A leucine at the very end of the target chain marks this binding site, lying alongside a hydrophobic patch of β-sheet and several acidic loops. The target is a DUF6985 domain-containing protein from Eubacteriales (possibly one domain of it), and the binder is an 87-residue helical minibinder. Nothing here comes from a binding experiment, as all structures and outcomes are computed.

Target sequence: MLEAWNSGEELTIQVFGKETEVSVFSVGDNCFDENGDYREEGFPLNREELDCLNWFLEHAVISDYRKEIADYCNEMYAGTGRLPVAESDLEQEIQITGIAVNISEVTQSGDGSLVYPEISFMGECECDPEHGICIGFRDQKFLGIHAQDWTL

Starting binder: GLSEKEKKEYKRQGMMIIFPLAKLANKIITKENVKSYKKELDKLVKEFNKYKDEIKQVSPWLVKKIEEIIAEAQEDLKKAQEEIAKQ

That leucine is Leu152, and the sheet patch includes target Phe25 and Met122. The binder's first helix lies across both, its second meets the target loop around Asp37, and its third reaches target Glu130, His131 and Asp149. Each variant is built on and compared with the reference, meaning the best design so far.

Lys43→Tyr + Trp61→Tyr replaces a binder lysine that forms a salt bridge with target Glu40 and a tryptophan resting against target Glu130, His131, Gln148 and Asp149. The variant ranks better and becomes the reference. Tyr43 lies against target Phe32 and Tyr38, while Tyr61 stays on Glu130 and His131 and hydrogen bonds to Asp149. Either the aromatic packing or the hydrogen bond could be responsible, since they arrive together.

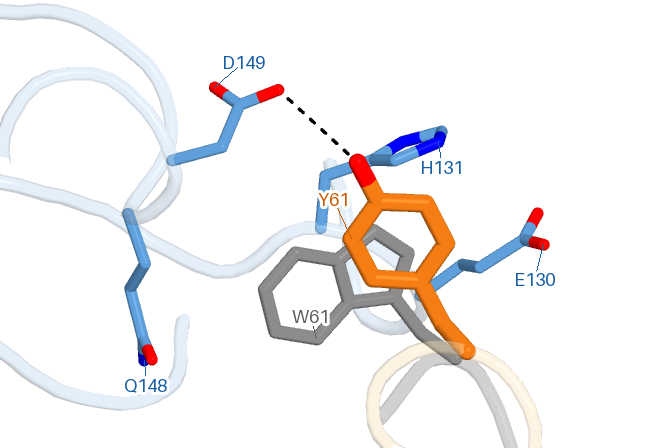
Trp61→Tyr beside target Glu130, His131, Gln148 and Asp149, with the old side chain gray, the new one orange and target residues blue. Here and below, any dashes link polar atoms that lie close in one sampled model; only those that persist from model to model count as bonds in the text.

Phe19→His alters a first-helix residue that touches target Phe25, Val27, Ala100, Met122, Thr151 and Leu152. Predicted binding is far weaker, and the binder can no longer be placed reliably. Histidine is still a ring, but it is smaller and more polar, which probably suits such greasy surroundings poorly.

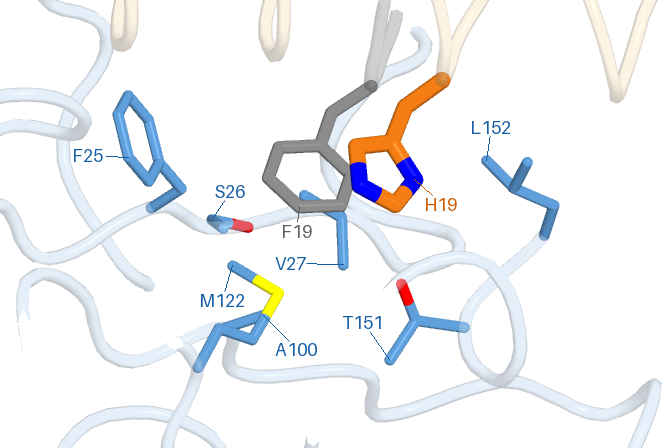
Phe19→His among target Phe25, Val27, Ala100, Met122 and Leu152.

In the second helix, Lys39→Leu + Leu44→Met changes a lysine that touches target Gly36 and pairs with Asp37, along with a leucine against target Phe32. This ranks far worse, with no dependable model of the complex. Leucine cannot keep the salt bridge, and methionine is more flexible than the residue it replaces, but the two effects cannot be separated.

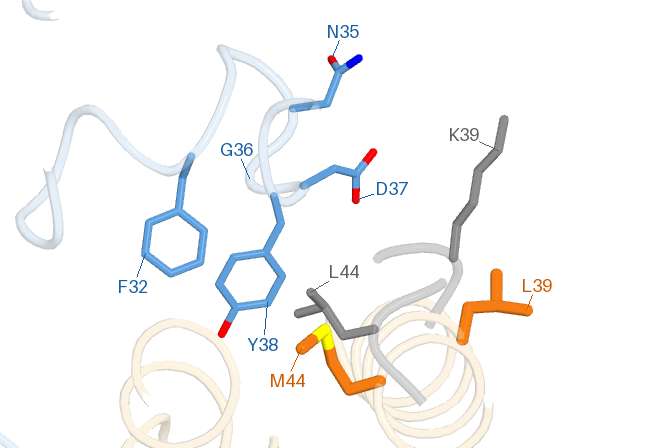
Lys39→Leu + Leu44→Met near target Phe32, Gly36, Asp37 and Tyr38.

Ala22→Pro + Lys23→Ile affects neighbors in the first helix, the alanine grazing target Leu152 and the lysine lying on target Gly28. The pair is predicted to impair binding severely, and the binder's position becomes uncertain. Proline lacks the backbone NH that a helix uses for hydrogen bonding, making it a natural suspect, though isoleucine may contribute too.

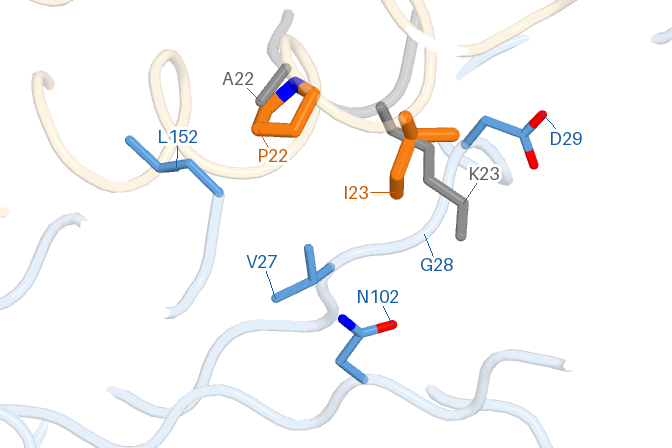
Ala22→Pro + Lys23→Ile overlaid on the reference pose, with target Val27, Gly28, Asp29, Asn102 and Leu152.

Tyr43→Ile exchanges the ring that meets target Phe32 and Tyr38 for an aliphatic side chain. The variant ranks far worse and yields no trustworthy pose. Being hydrophobic is apparently not enough here, and a short, β-branched residue may lack the reach or shape to meet the loop.

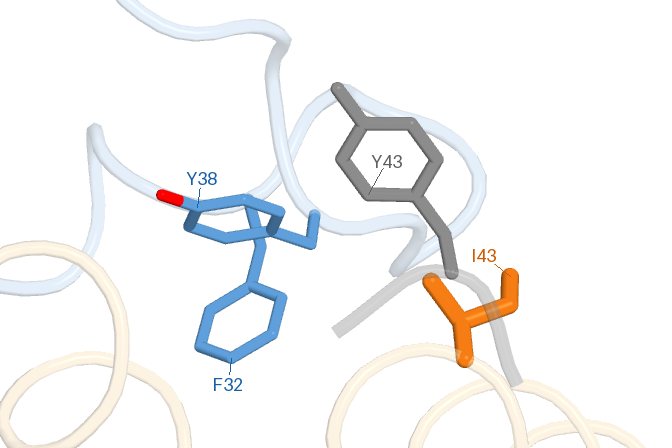
Tyr43→Ile next to target Phe32 and Tyr38.

With Ile18→Tyr + Asn26→Met, the isoleucine being replaced sits against target Leu152, while the asparagine has no consistent partner. Predicted binding is much weaker, and no clear docking arrangement emerges. Tyrosine might crowd the end of the target chain, but neither mutation is tested alone.

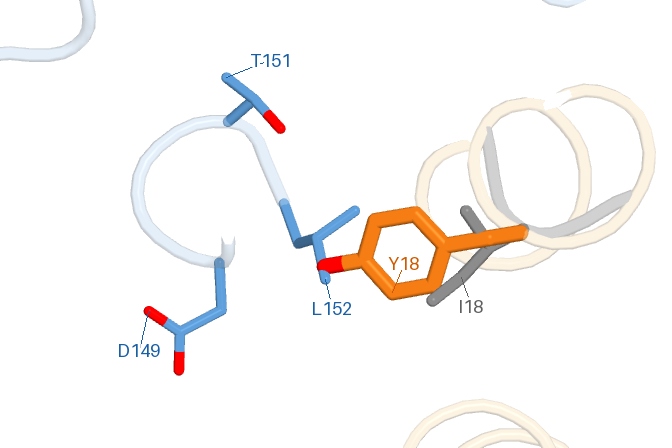
Ile18→Tyr overlaid on the reference pose, with target Asp149, Thr151 and Leu152.

Met15→Trp enlarges a binder residue that covers target Phe25 and Met122. The ranking hardly moves, so methionine stays. Tryptophan keeps both contacts and extends to target Thr97 and Gly98, while binder Met16 leaves target Ser7. There seems to be room for a large ring, but no net reward for filling it.

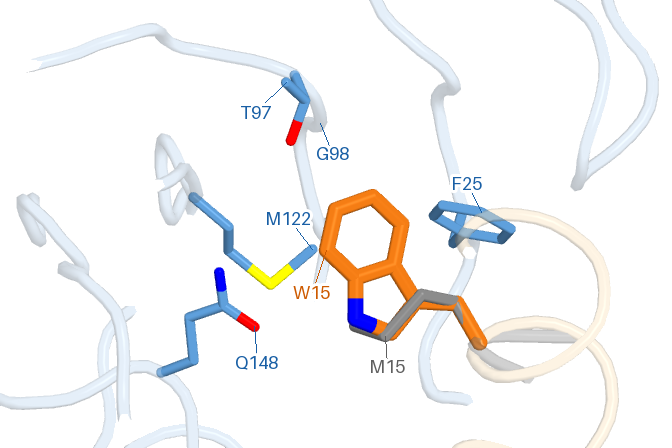
Met15→Trp with target Phe25, Thr97, Gly98 and Met122.

Tyr61→Asn replaces the ring that rests on target Glu130 and His131 and hydrogen bonds to Asp149. It ranks far worse, leaving the complex too uncertain to read contacts from. Asparagine can also form hydrogen bonds, but it probably lacks the length and broad surface that both tryptophan and tyrosine supply.

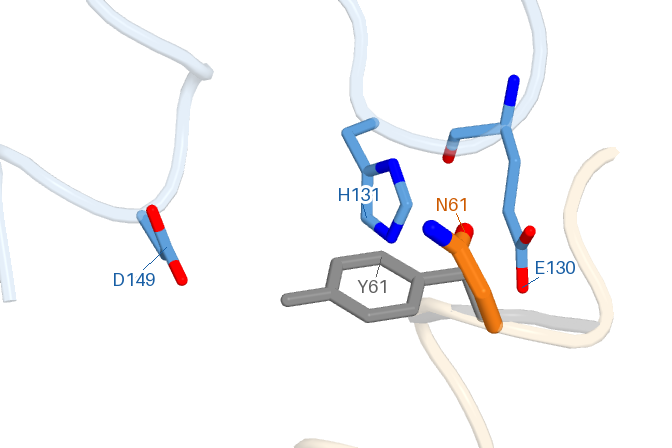
Tyr61→Asn overlaid on the reference pose, with target Glu130, His131 and Asp149.

Asn26→Lys puts a charge at the end of the first helix, where asparagine makes no regular target contact. The modelled interaction gets stronger, and this variant is the new reference. Lys26 forms a salt bridge with target Glu105 and hydrogen bonds to Tyr116 and the backbone of Leu152, although binder Lys23 leaves target Gly28. The long side chain likely carries its amine to partners that asparagine cannot reach.

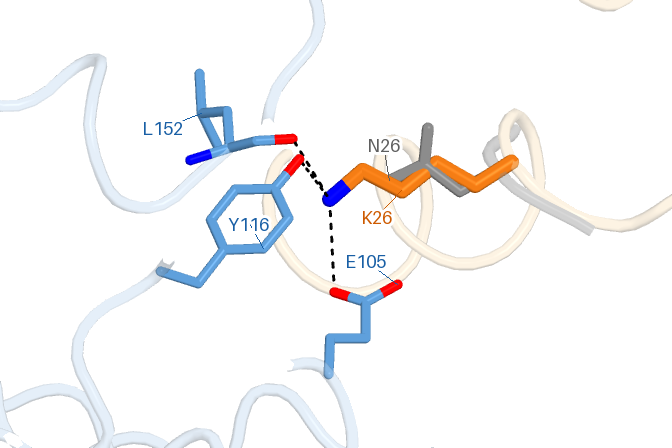
Asn26→Lys with target Glu105, Tyr116 and Leu152.

Glu40→Ser shortens a residue in the binder's second helix that leans on target Phe32 and Gly36. It is predicted to improve binding and is carried forward. Ser40 hydrogen bonds to the backbone of target Gly36 and Tyr38. Nearby packing shifts too: target Phe32 trades binder Tyr43 and Leu44 for Lys23, and binder Pro20 meets Tyr38. A compact, neutral polar group plausibly fits this acidic loop better than another negative charge.

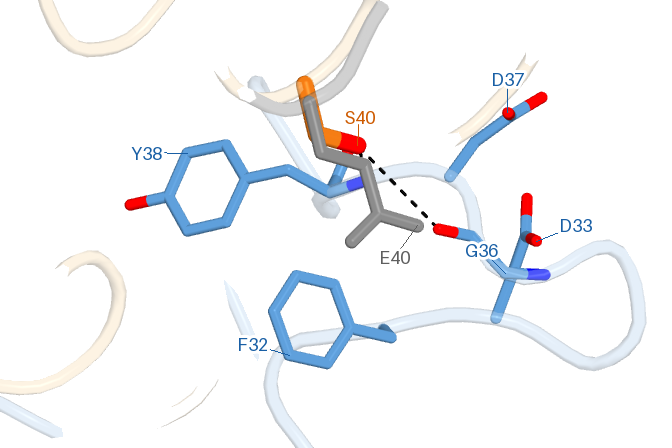
Binder Glu40→Ser beside target Phe32, Gly36, Asp37 and Tyr38.

Lys23→Arg modifies a residue that now touches target Gly28, Asp29 and Phe32 and pairs with Glu105. Predicted binding is about the same, and the reference keeps lysine. Arginine contacts target Val27, Gly28 and Phe32 and forms salt bridges with Asp29 and Glu105. Exposed salt bridges compete with water, which may be why the added one brings no clear gain.

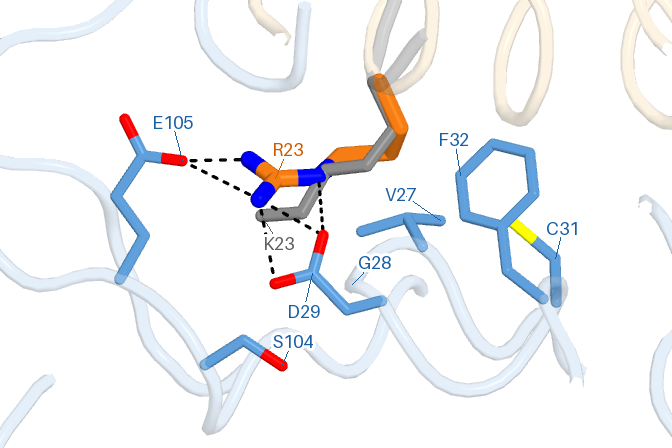
Lys23→Arg among target Val27, Gly28, Asp29, Phe32 and Glu105.

Met16→Lys introduces a charge where methionine touches target Ser7 and Phe25. The variant ranks level with the reference and is not adopted. Lysine loses Ser7 but still lies against Phe25, presumably using its hydrocarbon stem much as methionine does.

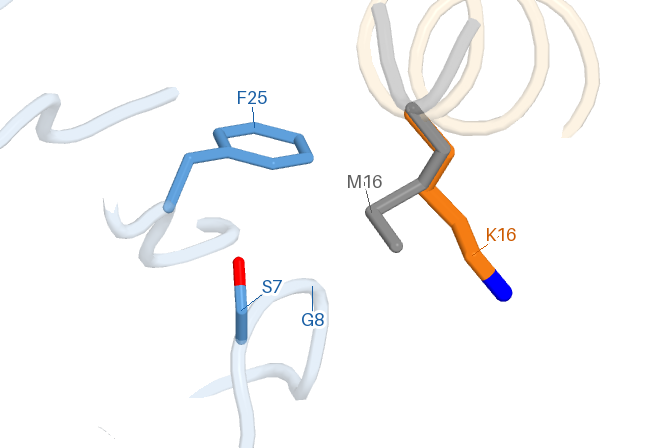
Met16→Lys near target Ser7, Gly8 and Phe25.

Tyr43→Met swaps out a ring that, in the current reference, contacts target Tyr38 and Glu40. The modelled interaction is essentially unchanged, so tyrosine remains. Methionine keeps the same partners, and binder Glu47 gains a hydrogen bond to Tyr38. A long, flexible chain can apparently stand in for the ring where isoleucine could not, though isoleucine was tested on an earlier reference.

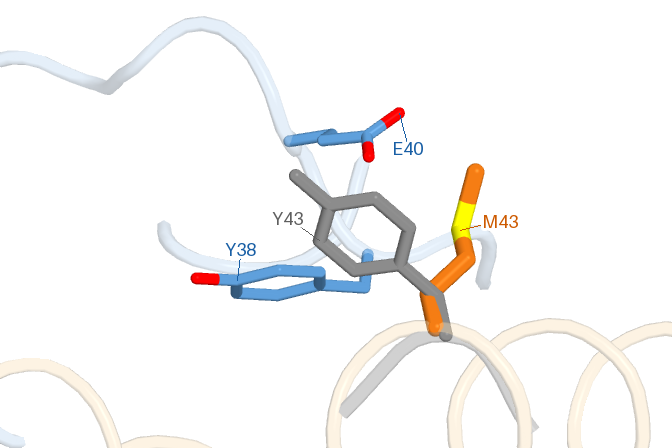
Tyr43→Met beside target Tyr38 and Glu40.

Leu44→Trp adds bulk to a binder residue now resting on target Tyr38. This ranks far worse. Tryptophan still touches Tyr38, while binder Lys23 slips off target Gly28 and Asp29 and bonds to the backbone of Val27, and binder Met16 and Lys27 also shift their contacts. The large ring may disturb how the helices sit, but the contacts do not explain so large a drop.

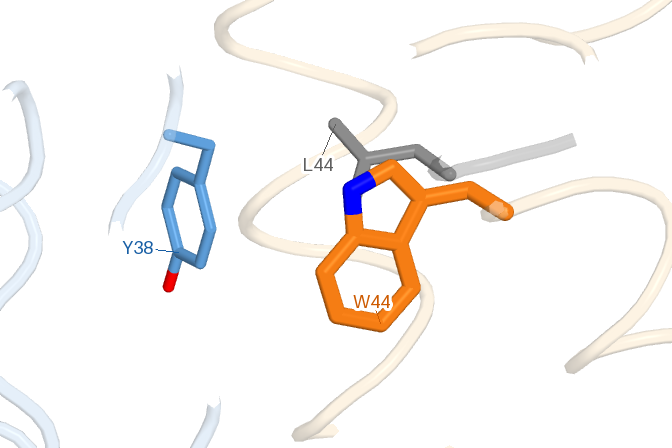
Leu44→Trp next to target Tyr38.

Leu24→Met changes a first-helix contact with target Phe32. There is little difference in predicted binding, and leucine is retained. Methionine meets the same ring, while binder Met16 picks up target Phe43 and binder Ser36 bonds to target Asp37. Either nonpolar side chain seems adequate.

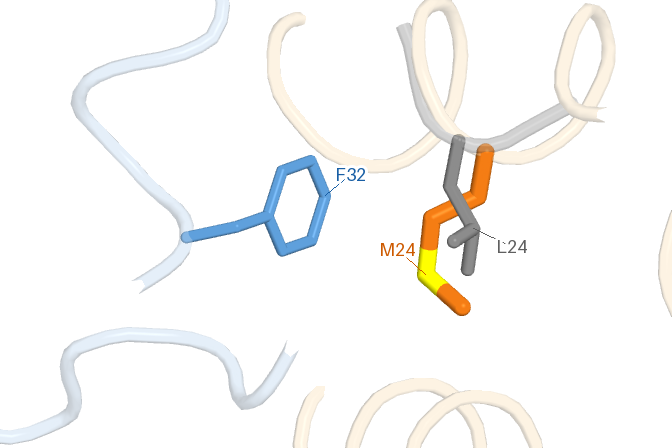
Leu24→Met next to target Phe32.

Lys26→Asp + Ser40→Asn replaces the lysine bonded to target Tyr116 and Leu152 and the serine bonded to target Gly36 and Tyr38. The pair ranks about the same, leaving the reference in place. Asp26 has no stable partner, and binder Lys23 loses its salt bridge to target Glu105. Asn40, however, preserves serine's backbone hydrogen bonds and adds packing against target Phe32, Asp37 and Tyr38. A gain at position 40 may offset a loss at 26, or Lys26 may matter less in this background.

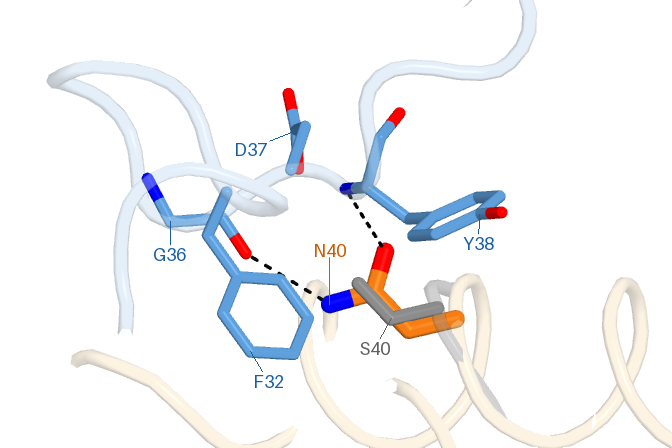
Ser40→Asn with target Phe32, Gly36, Asp37 and Tyr38.

Met16→Ser + Phe19→Val shrinks the methionine on target Ser7 and Phe25 and the phenylalanine among target Phe25, Val27, Met122, Thr151 and Leu152. The modelled interaction gets much weaker. Ser16 only brushes target Phe25 and Tyr38, Val19 reaches just Val27, and binder Arg12, Lys23 and Lys26 lose contacts as well. An underfilled hydrophobic patch is the likely cause, consistent with the sensitivity of position 19 to histidine, though serine may share the blame.

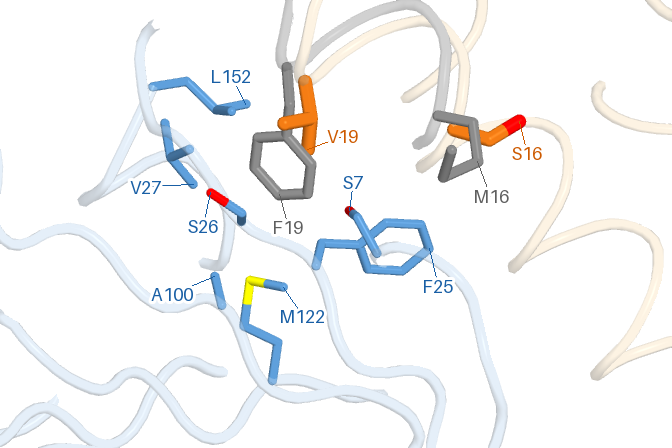
Met16→Ser + Phe19→Val with target Ser7, Phe25, Val27, Met122 and Leu152.

Ser36→Leu substitutes for a serine that hydrogen bonds to the backbone of target Asn35 and touches Gly36. Predicted binding is weaker. Leucine lies against both residues, but its side chain cannot hydrogen bond, suggesting that this stretch of loop prefers a polar partner.

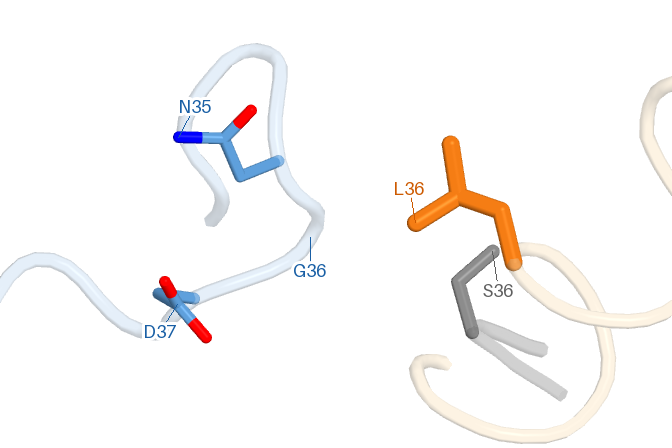
Ser36→Leu beside target Asn35, Gly36 and Asp37.

Lys26→Phe + Ser36→His puts rings in place of the lysine bonded to target Tyr116 and Leu152 and the serine bonded to target Asn35. The ranking stays about level, and neither mutation is kept. Phe26 finds target Val106, while His36 lies along target Asn35 to Asp37 and hydrogen bonds to Asp37. Binder Lys23 exchanges target Asp29 and Glu105 for Asn102. The new contacts may roughly repay the lost ones, with histidine preserving the polar character that leucine lacks.

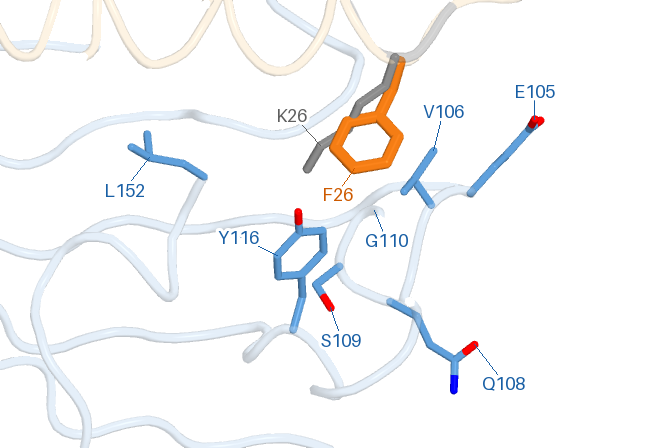
Lys26→Phe near target Glu105, Val106, Tyr116 and Leu152.

The best design overall carries Asn26→Lys + Glu40→Ser + Lys43→Tyr + Trp61→Tyr. It ranks far better than the start, and its interface is predicted with confidence.

Final binder: GLSEKEKKEYKRQGMMIIFPLAKLAKKIITKENVKSYKKSLDYLVKEFNKYKDEIKQVSPYLVKKIEEIIAEAQEDLKKAQEEIAKQ

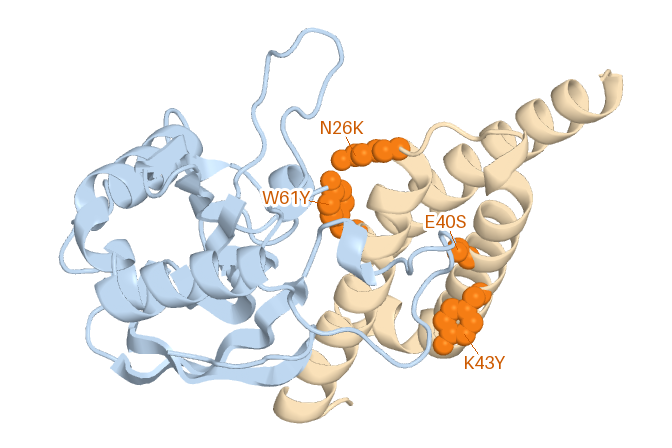
The whole final complex, with the target pale blue, the binder pale orange and side chains that differ from the start shown as orange spheres.

For this target, the predictions favor a hydrophobic center on the binder's first helix. Keep Phe19 against target Phe25, Val27, Met122 and Leu152, with Ile18 and Ala22 beside that leucine. Binder positions 15, 16 and 24 are more forgiving, accepting tryptophan, lysine and methionine respectively without a clear gain. Toward target Glu105 and Tyr116, either lysine or arginine serves at binder position 23. Lysine is favored over asparagine at 26, although some paired mutations replace it at no net cost.

Along the target loop from Phe32 to Glu40, the models prefer hydrogen-bonding side chains at binder positions 36 and 40, with serine suiting both. They also favor tyrosine or methionine at 43 and leucine at 44 against target Tyr38. On the third helix, position 61 appears to need a large ring against target Glu130 and His131, and tyrosine offers a hydrogen bond to Asp149 as well.

The predictions argue against a smaller or more polar residue at binder position 19, leucine at 36, glutamate at 40, isoleucine at 43, tryptophan at 44 and asparagine at 61. Proline within the first helix, extra bulk at 18 and loss of the salt bridge from binder Lys39 to target Asp37 also look risky, though that evidence comes only from paired mutations.